# Side-chain swaps in a minibinder against Thiocapsa poly(3-hydroxybutyrate) depolymerase

The target was poly(3-hydroxybutyrate) depolymerase from Thiocapsa.

Target sequence: MADIFIERIHRLGLDRALDQVDALAELLVSELDAECTWNGNRLDFARSGASGCVEVTDSLLTLEVHLGFLFKPFRERIEQSIMEQLETLIPPSPC

Starting binder sequence: DSEMGREIVEMLRGMSKDEVVDLFMSPDALFPRDTAEFLYDDIQNANSEAEMEEVILLIFLFMFLNKSLARLLRRLWRRWRRRHGLRSSQ

Co-folded model of the target and the binder:
């Protein structure tokens, strides 16, 4: 089971959602030295201590994260921070 | 950068528990006290290369997820490096 699981509804459509996830992948590679691999509409990412995937459809983004032993006490803080970052990358519909 | 991350961890290991906890509870990070204390303990108790690498990654993850914390840690790291770089050059 994933340590963190987030689902988020979006109105970007598949192509634009994939663009945002690719931008995230670039940041993961450049800032965290993560390995990122695309498999269809699913981005797999891995680094020592943490791994997971992002999957997108035309209306849904799904994020799963698996945390290594030393990271597990910080799960709640990590999850909250990820939710805040997702608000920036995949904003909700305009009011 | 793995070198910056290792130096940040060394900087944090040289600080007192109160200093580290206050740093992570500050408005730039907003960690709960018990979480900041866990982080301090993990930093101090990393004894193997694998444990050190995981602590470094944990710090980088928090910096990636929190830009205010990242700016704070980078600022402190630059000051720490300048002091240690000057000392090492002598």
């Amino acid at each position: 089971m994933a340590d963190i699981f987030i689902e988020r509804i979006h109105r970007l459509g598949l192509d634009r959602a994939l663009d945002q996830v690719d931008a995230l992948a670039e940041l993961l590679v450049s800032e965290l030295d993560a390995e990122c691999t695309w498999n269809g509409n699913r981005l797999d990412f891995a680094r020592s201590g943490a791994s997971g995937c992002v999957e997108v459809t035309d209306s849904l983004l799904t994020l799963e994260v698996h945390l290594g032993f030393l990271f597990k006490p910080f799960r709640e803080r990590i999850e909250q921070s990820i939710m805040e970052q997702l608000e920036t990358l995949i904003p909700p519909s305009p009011c | 950068d793995s070198e910056m991350g290792r130096e940040i961890v060394e900087m944090l290991r040289g600080m007192s528990k109160d200093e580290v906890v206050d740093l992570f509870m500050s408005p730039d990070a907003l960690f709960p006290r018990d979480t900041a204390e866990f982080l301090y303990d993990d930093i101090q108790n990393a004894n193997s290369e694998a444990e050190m690498e995981e602590v470094i990654l944990l710090i980088f993850l928090f910096m990636f997820l929190n830009k205010s914390l990242a700016r704070l840690l980078r600022r402190l790291w630059r000051r720490w490096r300048r002091r240690h770089g000057l000392r090492s050059s002598q």

All structures and outcomes here were computed, not measured in an assay.

## Trial 1: L65→T

What L65→T did, basically, was reduce predicted binding relative to the starting design, which remained the baseline. Binder L65, in helix 4, had rested against target I78, S81 and I82 and made a backbone hydrogen bond to target Q85. The variant could not be placed reliably on the target. Threonine was probably too short and polar for this largely greasy patch.

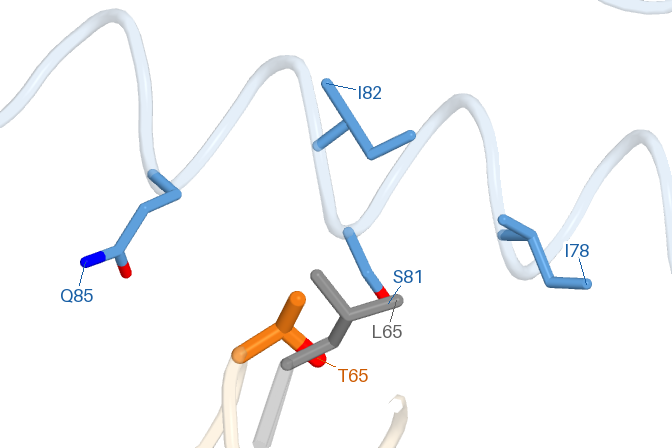
L65→T, with the old side chain in gray, the new one in orange, and target I78, S81, I82 and Q85 in blue. Throughout, dashed lines are the polar contacts of just the one model drawn; only those that persist from model to model count as bonds in the text.

## Trial 2: L39→F and E53→Q

On a quick pass, L39→F with E53→Q seemed to hurt predicted binding. Binder L39, in helix 3, had leaned on target F74, while binder E53, in helix 4, had only grazed target R47. No dependable binding geometry emerged. Either added bulk or the lost negative charge could have been responsible, and neither swap was kept.

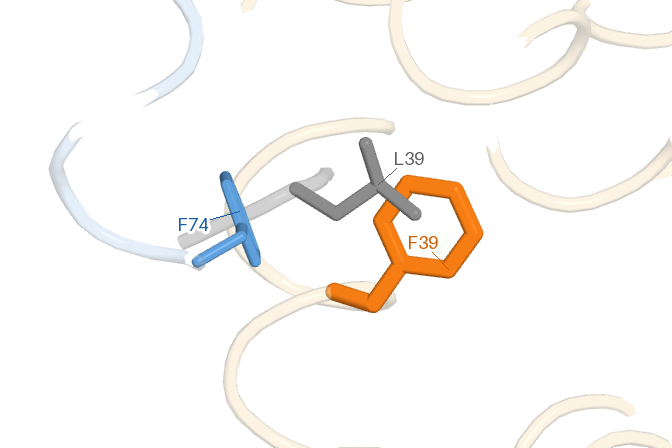
L39→F beside target F74.

## Trial 3: D42→A

With D42→A in place, the binder was predicted to underperform the baseline, so the aspartate stayed. Binder D42, in helix 3, had made only glancing contact with target L70 and F74, yet the variant's placement became uncertain. Those faint contacts did not explain the loss.

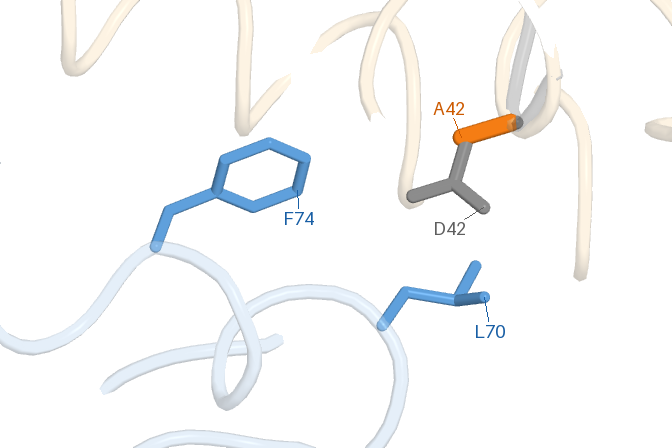
D42→A near target L70 and F74, with the variant laid onto the earlier design's pose.

## Trial 4: A29→T and L39→F

When A29→T and L39→F were applied, modelled binding weakened, and both were dropped. Binder loop residue A29 had made a backbone hydrogen bond to target R77, and binder L39 had touched target F74. The variant had no clear position on the target. A second setback involving L39→F suggested that the ring fitted poorly, although that swap was not tested alone.

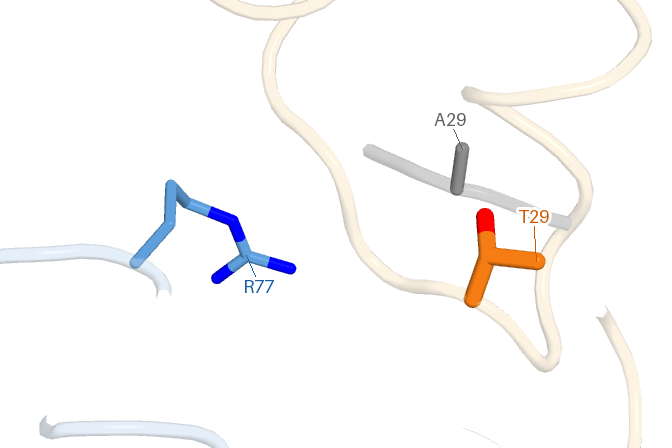
A29→T beside target R77.

## Trial 5: F31→P and L65→F

Binding-wise, the variant with F31→P and L65→F was predicted to be severely impaired and was set aside. Binder F31, in a loop, had lain against target R77, and binder L65 against target I78, S81 and I82. No trustworthy complex resulted. Proline may have distorted the loop, or phenylalanine may have crowded the leucine's site.

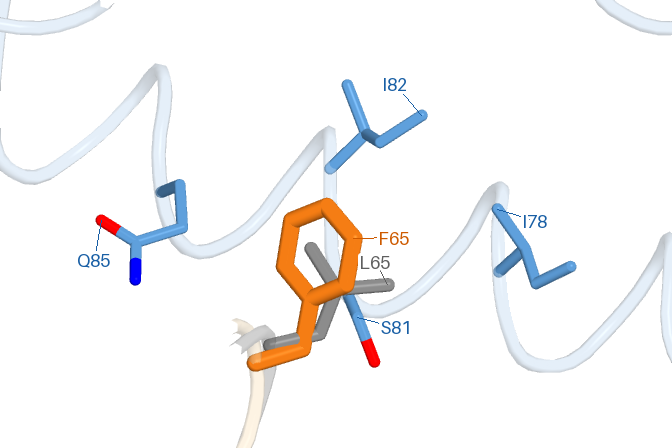
L65→F among target I78, S81, I82 and Q85.

## Trial 6: L30→D and L58→W

What L30→D and L58→W did together was sharply reduce predicted binding, so the baseline stood. Binder loop residue L30 had formed a backbone hydrogen bond to target R77, while binder L58, in helix 4, had nestled against target F71 and F74. The variant's arrangement was unresolved. Tryptophan was plausibly too large beside those rings, though the new charge could also have contributed.

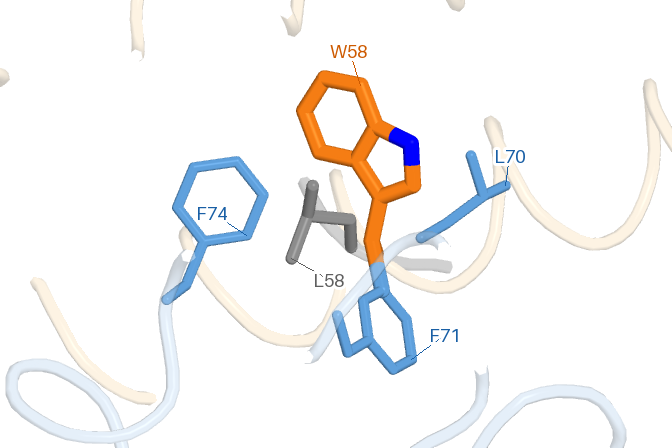
L58→W near target L70, F71 and F74.

## Trial 7: L30→G

At a glance, L30→G seemed neutral for predicted binding and was not adopted. Glycine preserved the backbone hydrogen bond to target R77. Such a bond does not need the binder's side chain, which may explain why the leucine was dispensable.

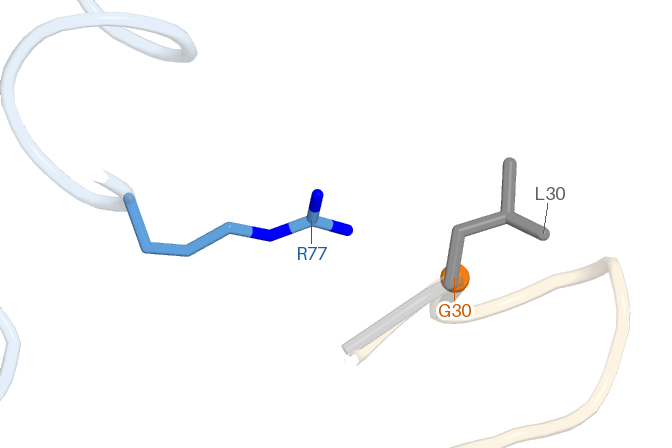
L30→G beside target R77.

## Trial 8: L57→G and F60→M

With L57→G and F60→M in place, the binder was predicted to outbind the baseline, and both helix 4 swaps were carried forward. Binder L57 had pressed against target R47, S48 and F71, whereas glycine only skimmed R47 and F71. Binder F60 had hardly reached target L32, but methionine settled against it. The gain could have come from relieved crowding, the fit of a flexible side chain, or both.

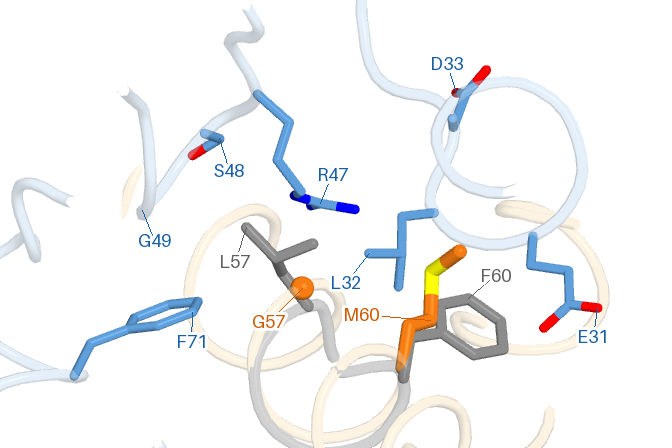
L57→G and F60→M with target E31, L32, D33, R47, S48, G49 and F71.

## Trial 9: T35→E

When T35→E was applied, modelled binding strengthened, and the variant became the baseline. In binder helix 3, glutamate kept threonine's contact with target F74 and added a salt bridge to target R77. Its length and charge probably suited a spot where a ring adjoined a positive side chain.

Elsewhere, binder F62 gained contact with target R77 and binder K67 formed a salt bridge with target E31, while binder A29 lost its backbone hydrogen bond to target R77.

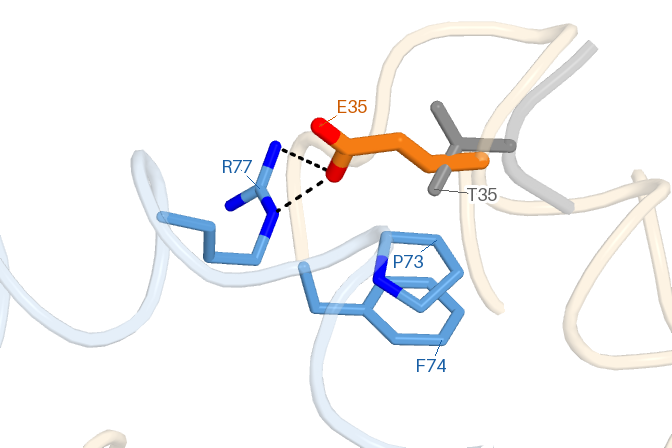
T35→E near target P73, F74 and R77.

## Trial 10: F38→I

Binding-wise, the F38→I variant was predicted to be improved, and it became the baseline. Binder F38, in helix 3, had only brushed target P73 and F74 in the preceding baseline, whereas isoleucine fitted against both. The smaller, branched side chain apparently matched this surface better than a flat ring.

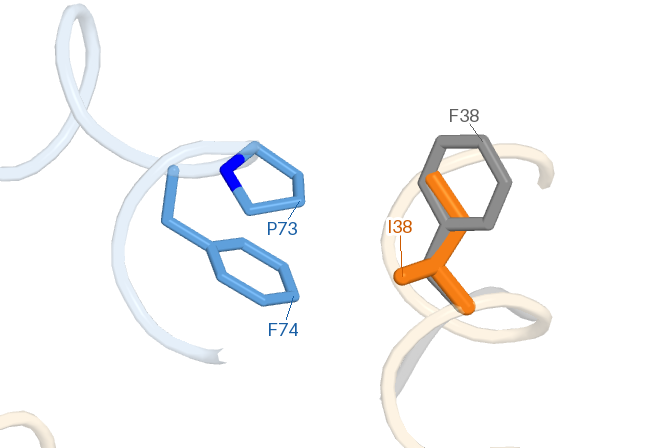
F38→I beside target P73 and F74.

## Trial 11: I38→V

What I38→V did, basically, was leave predicted binding about where it was. Valine, one carbon smaller, still met target F74 but gave up the packing against target P73. A compact, branched side chain against F74 therefore seemed sufficient. The baseline kept isoleucine.

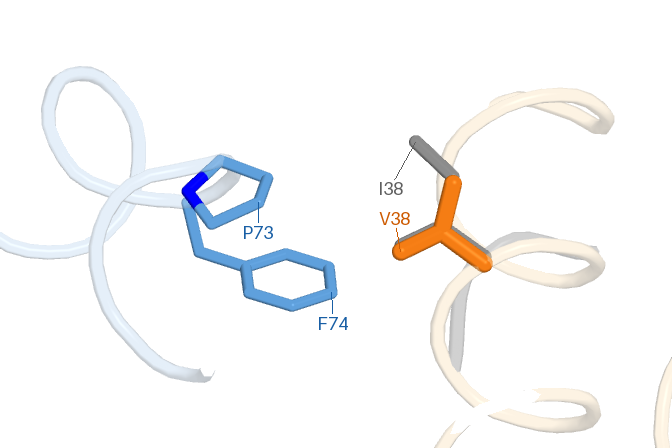
I38→V beside target P73 and F74.

## Trial 12: L58→K

On a quick pass, L58→K seemed to hurt predicted binding badly, and leucine stayed. Binder L58 had sat against target F71 and F74, and with lysine no convincing complex formed. Burying a charge against those rings was probably costly. Together with the tryptophan variant, this suggested a need for a moderately sized nonpolar residue.

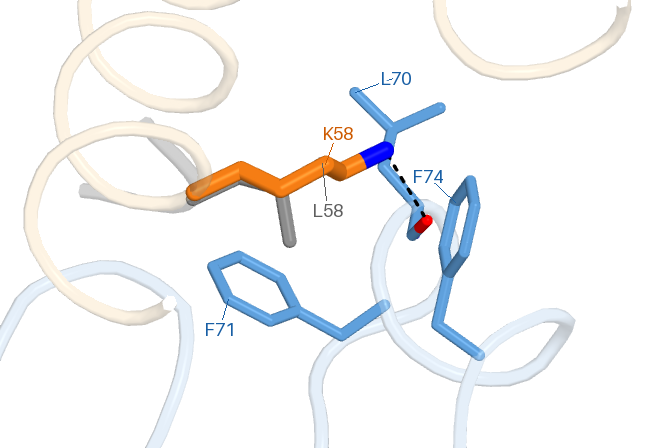
L58→K near target L70, F71 and F74.

## Trial 13: A50→I

With A50→I in place, the binder appeared to roughly match the baseline in predicted binding, and the swap was left out. Neither residue at this helix 4 position touched the target consistently, so the extra bulk probably had nothing to grip. Binder E54 lost a hydrogen bond to the backbone of target L70 without evident cost.

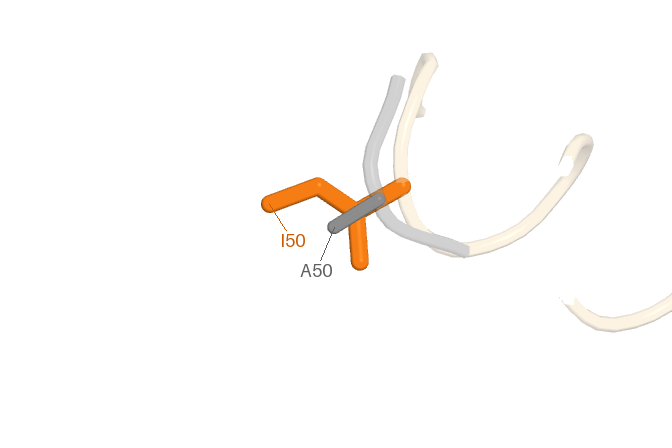
A50→I, with no target residue close enough to be drawn.

## Trial 14: L30→D and F31→N

When L30→D and F31→N were applied, modelled binding persisted largely unchanged, and neither was kept. Binder L30 had grazed target R77, while aspartate sat near the like-charged target E76. Asparagine gave up the contacts of binder F31 with target F74 and R77.

Other shifts may have balanced out. Binder A29, L58 and M60 gained contacts with target R77, L70 and D33, respectively, while binder L39 left target F74 and binder F64 left target L27 and L28. Tolerance of L30→D pointed toward tryptophan as the problem in trial 6, although the baseline differed.

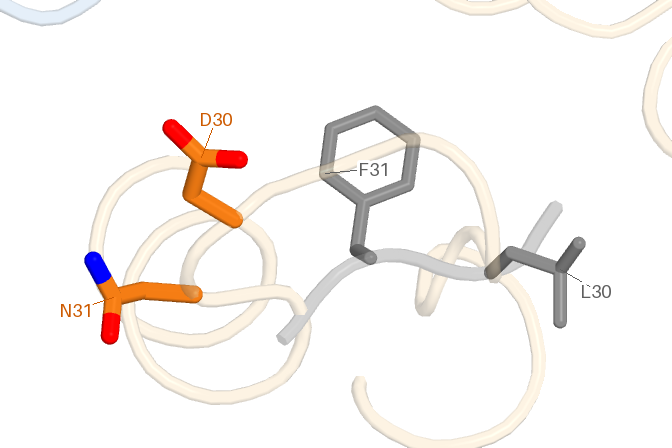
L30→D and F31→N, with the old binder laid onto the new pose and no target residue close enough to be drawn.

## Trial 15: F62→L

Binding-wise, the F62→L variant was predicted to be impaired, so phenylalanine remained. Binder F62, in helix 4, had packed against target F74, whereas leucine only skimmed target R77. Hydrophobicity alone seemed insufficient here, and the ring's reach or aromatic face probably mattered.

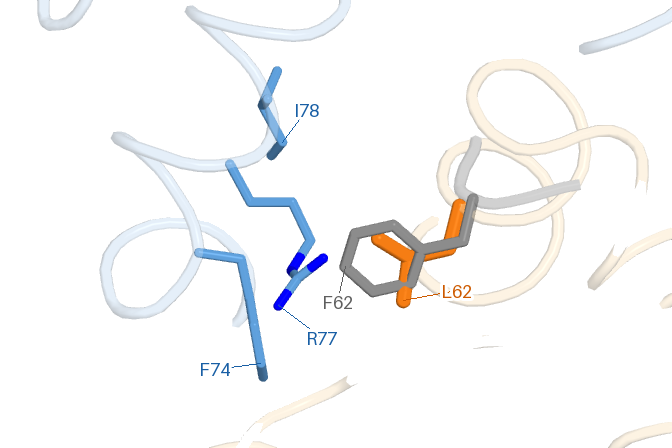
F62→L near target F74, R77 and I78.

## Trial 16: K67→Q

What K67→Q did was leave predicted binding essentially as it was, and the baseline stood. Binder K67, in helix 5, had formed a salt bridge with target E31, while glutamine found no lasting partner. That charge pair apparently contributed little.

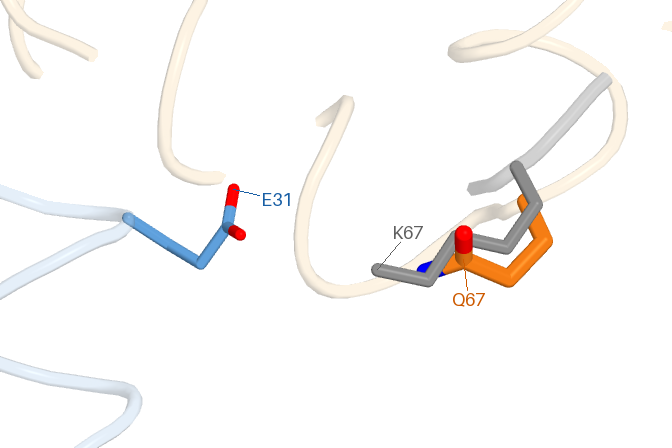
K67→Q beside target E31.

## Trial 17: L39→D and F62→M

At a glance, L39→D with F62→M seemed to damage predicted binding heavily, and both were discarded. Binder L39 and F62 had each rested on target F74, and the variant could not be positioned with any certainty. Placing a charge beside that ring and removing an aromatic partner were both plausible causes, but their effects could not be separated.

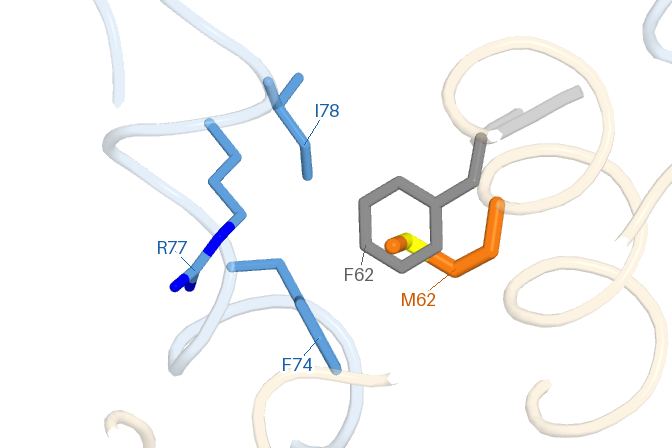
F62→M near target F74, R77 and I78.

## Trial 18: D1→S

With D1→S in place, the binder was predicted to outbind the baseline, and the swap was carried forward. Neither residue at the binder's N-terminus held a persistent target contact, so direct contacts did not explain the gain. In the resulting design, neighboring binder S2 hydrogen-bonded to target D33, and removing a nearby negative charge may have eased that approach.

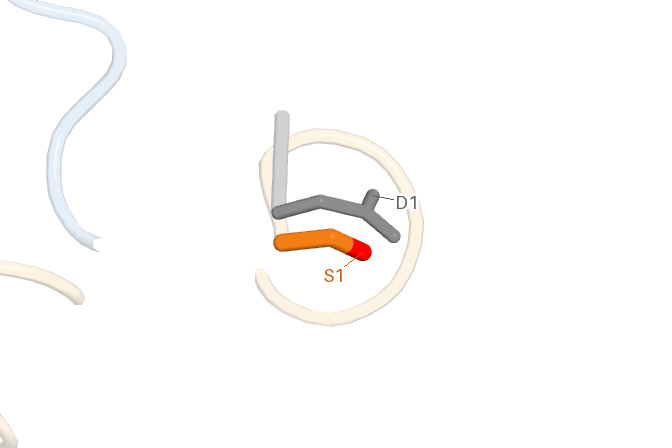
D1→S, with no target residue close enough to be drawn.

## Trial 19: K67→R

When K67→R was applied, modelled binding stayed about the same, and lysine was retained. In this baseline, binder K67 no longer engaged the target consistently, and neither did arginine. As with glutamine, the position seemed to matter little.

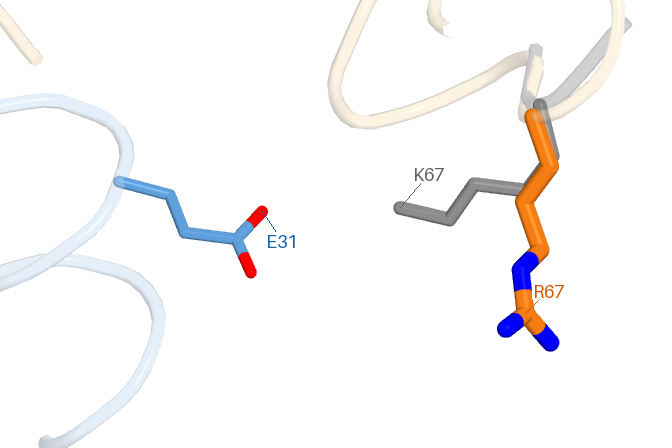
K67→R near target E31.

## The best design and what the target wanted

The best design came from trial 18 and carried D1→S, T35→E, F38→I, L57→G and F60→M. It was predicted to bind far better than the start, with a confidently modelled interface.

Final binder sequence: SSEMGREIVEMLRGMSKDEVVDLFMSPDALFPRDEAEILYDDIQNANSEAEMEEVIGLIMLFMFLNKSLARLLRRLWRRWRRRHGLRSSQ

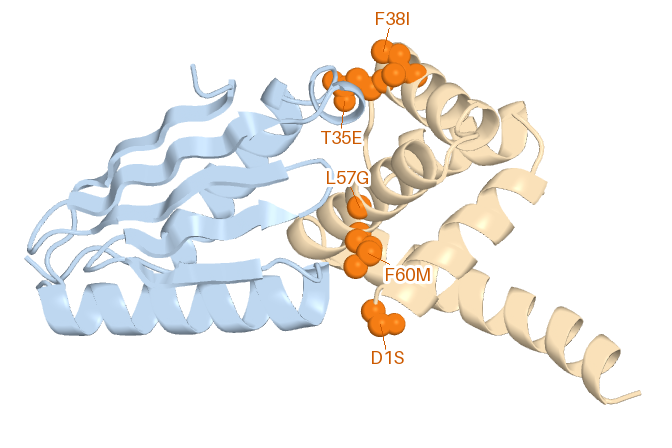
The whole final complex, with the target in pale blue, the binder in pale orange and the side chains that differ from the start as orange spheres.

The predictions favored a close-fitting nonpolar cluster around target F71 and F74: leucine at binder positions 39 and 58, an aromatic ring at 62, and isoleucine or valine at 38. They also favored glutamate at binder position 35, touching target F74 while pairing with target R77.

Binder helix 4 extended the modelled interface. Its L61 met target F71 and I78, its L65 met target I78 and S81, and its F64 covered target L27, L28, E31 and L32. Binder E54 hydrogen-bonded to the backbone of target F69 and L70. Binder G57 and M60 were favored as a pair, and serine was preferred to aspartate at position 1. Binder positions 30, 50 and 67 tolerated the single swaps tried.

The predictions disfavored lysine at binder position 58, leucine at 62, threonine at 65 and, for unclear reasons, alanine at 42. Paired swaps warned, less conclusively, against bulky rings at 39, 58 and 65, aspartate at 39 and proline at 31. Overall, they favored nonpolar side chains sized to fit the target's hydrophobic surface, with charge added where an opposite charge lay within reach.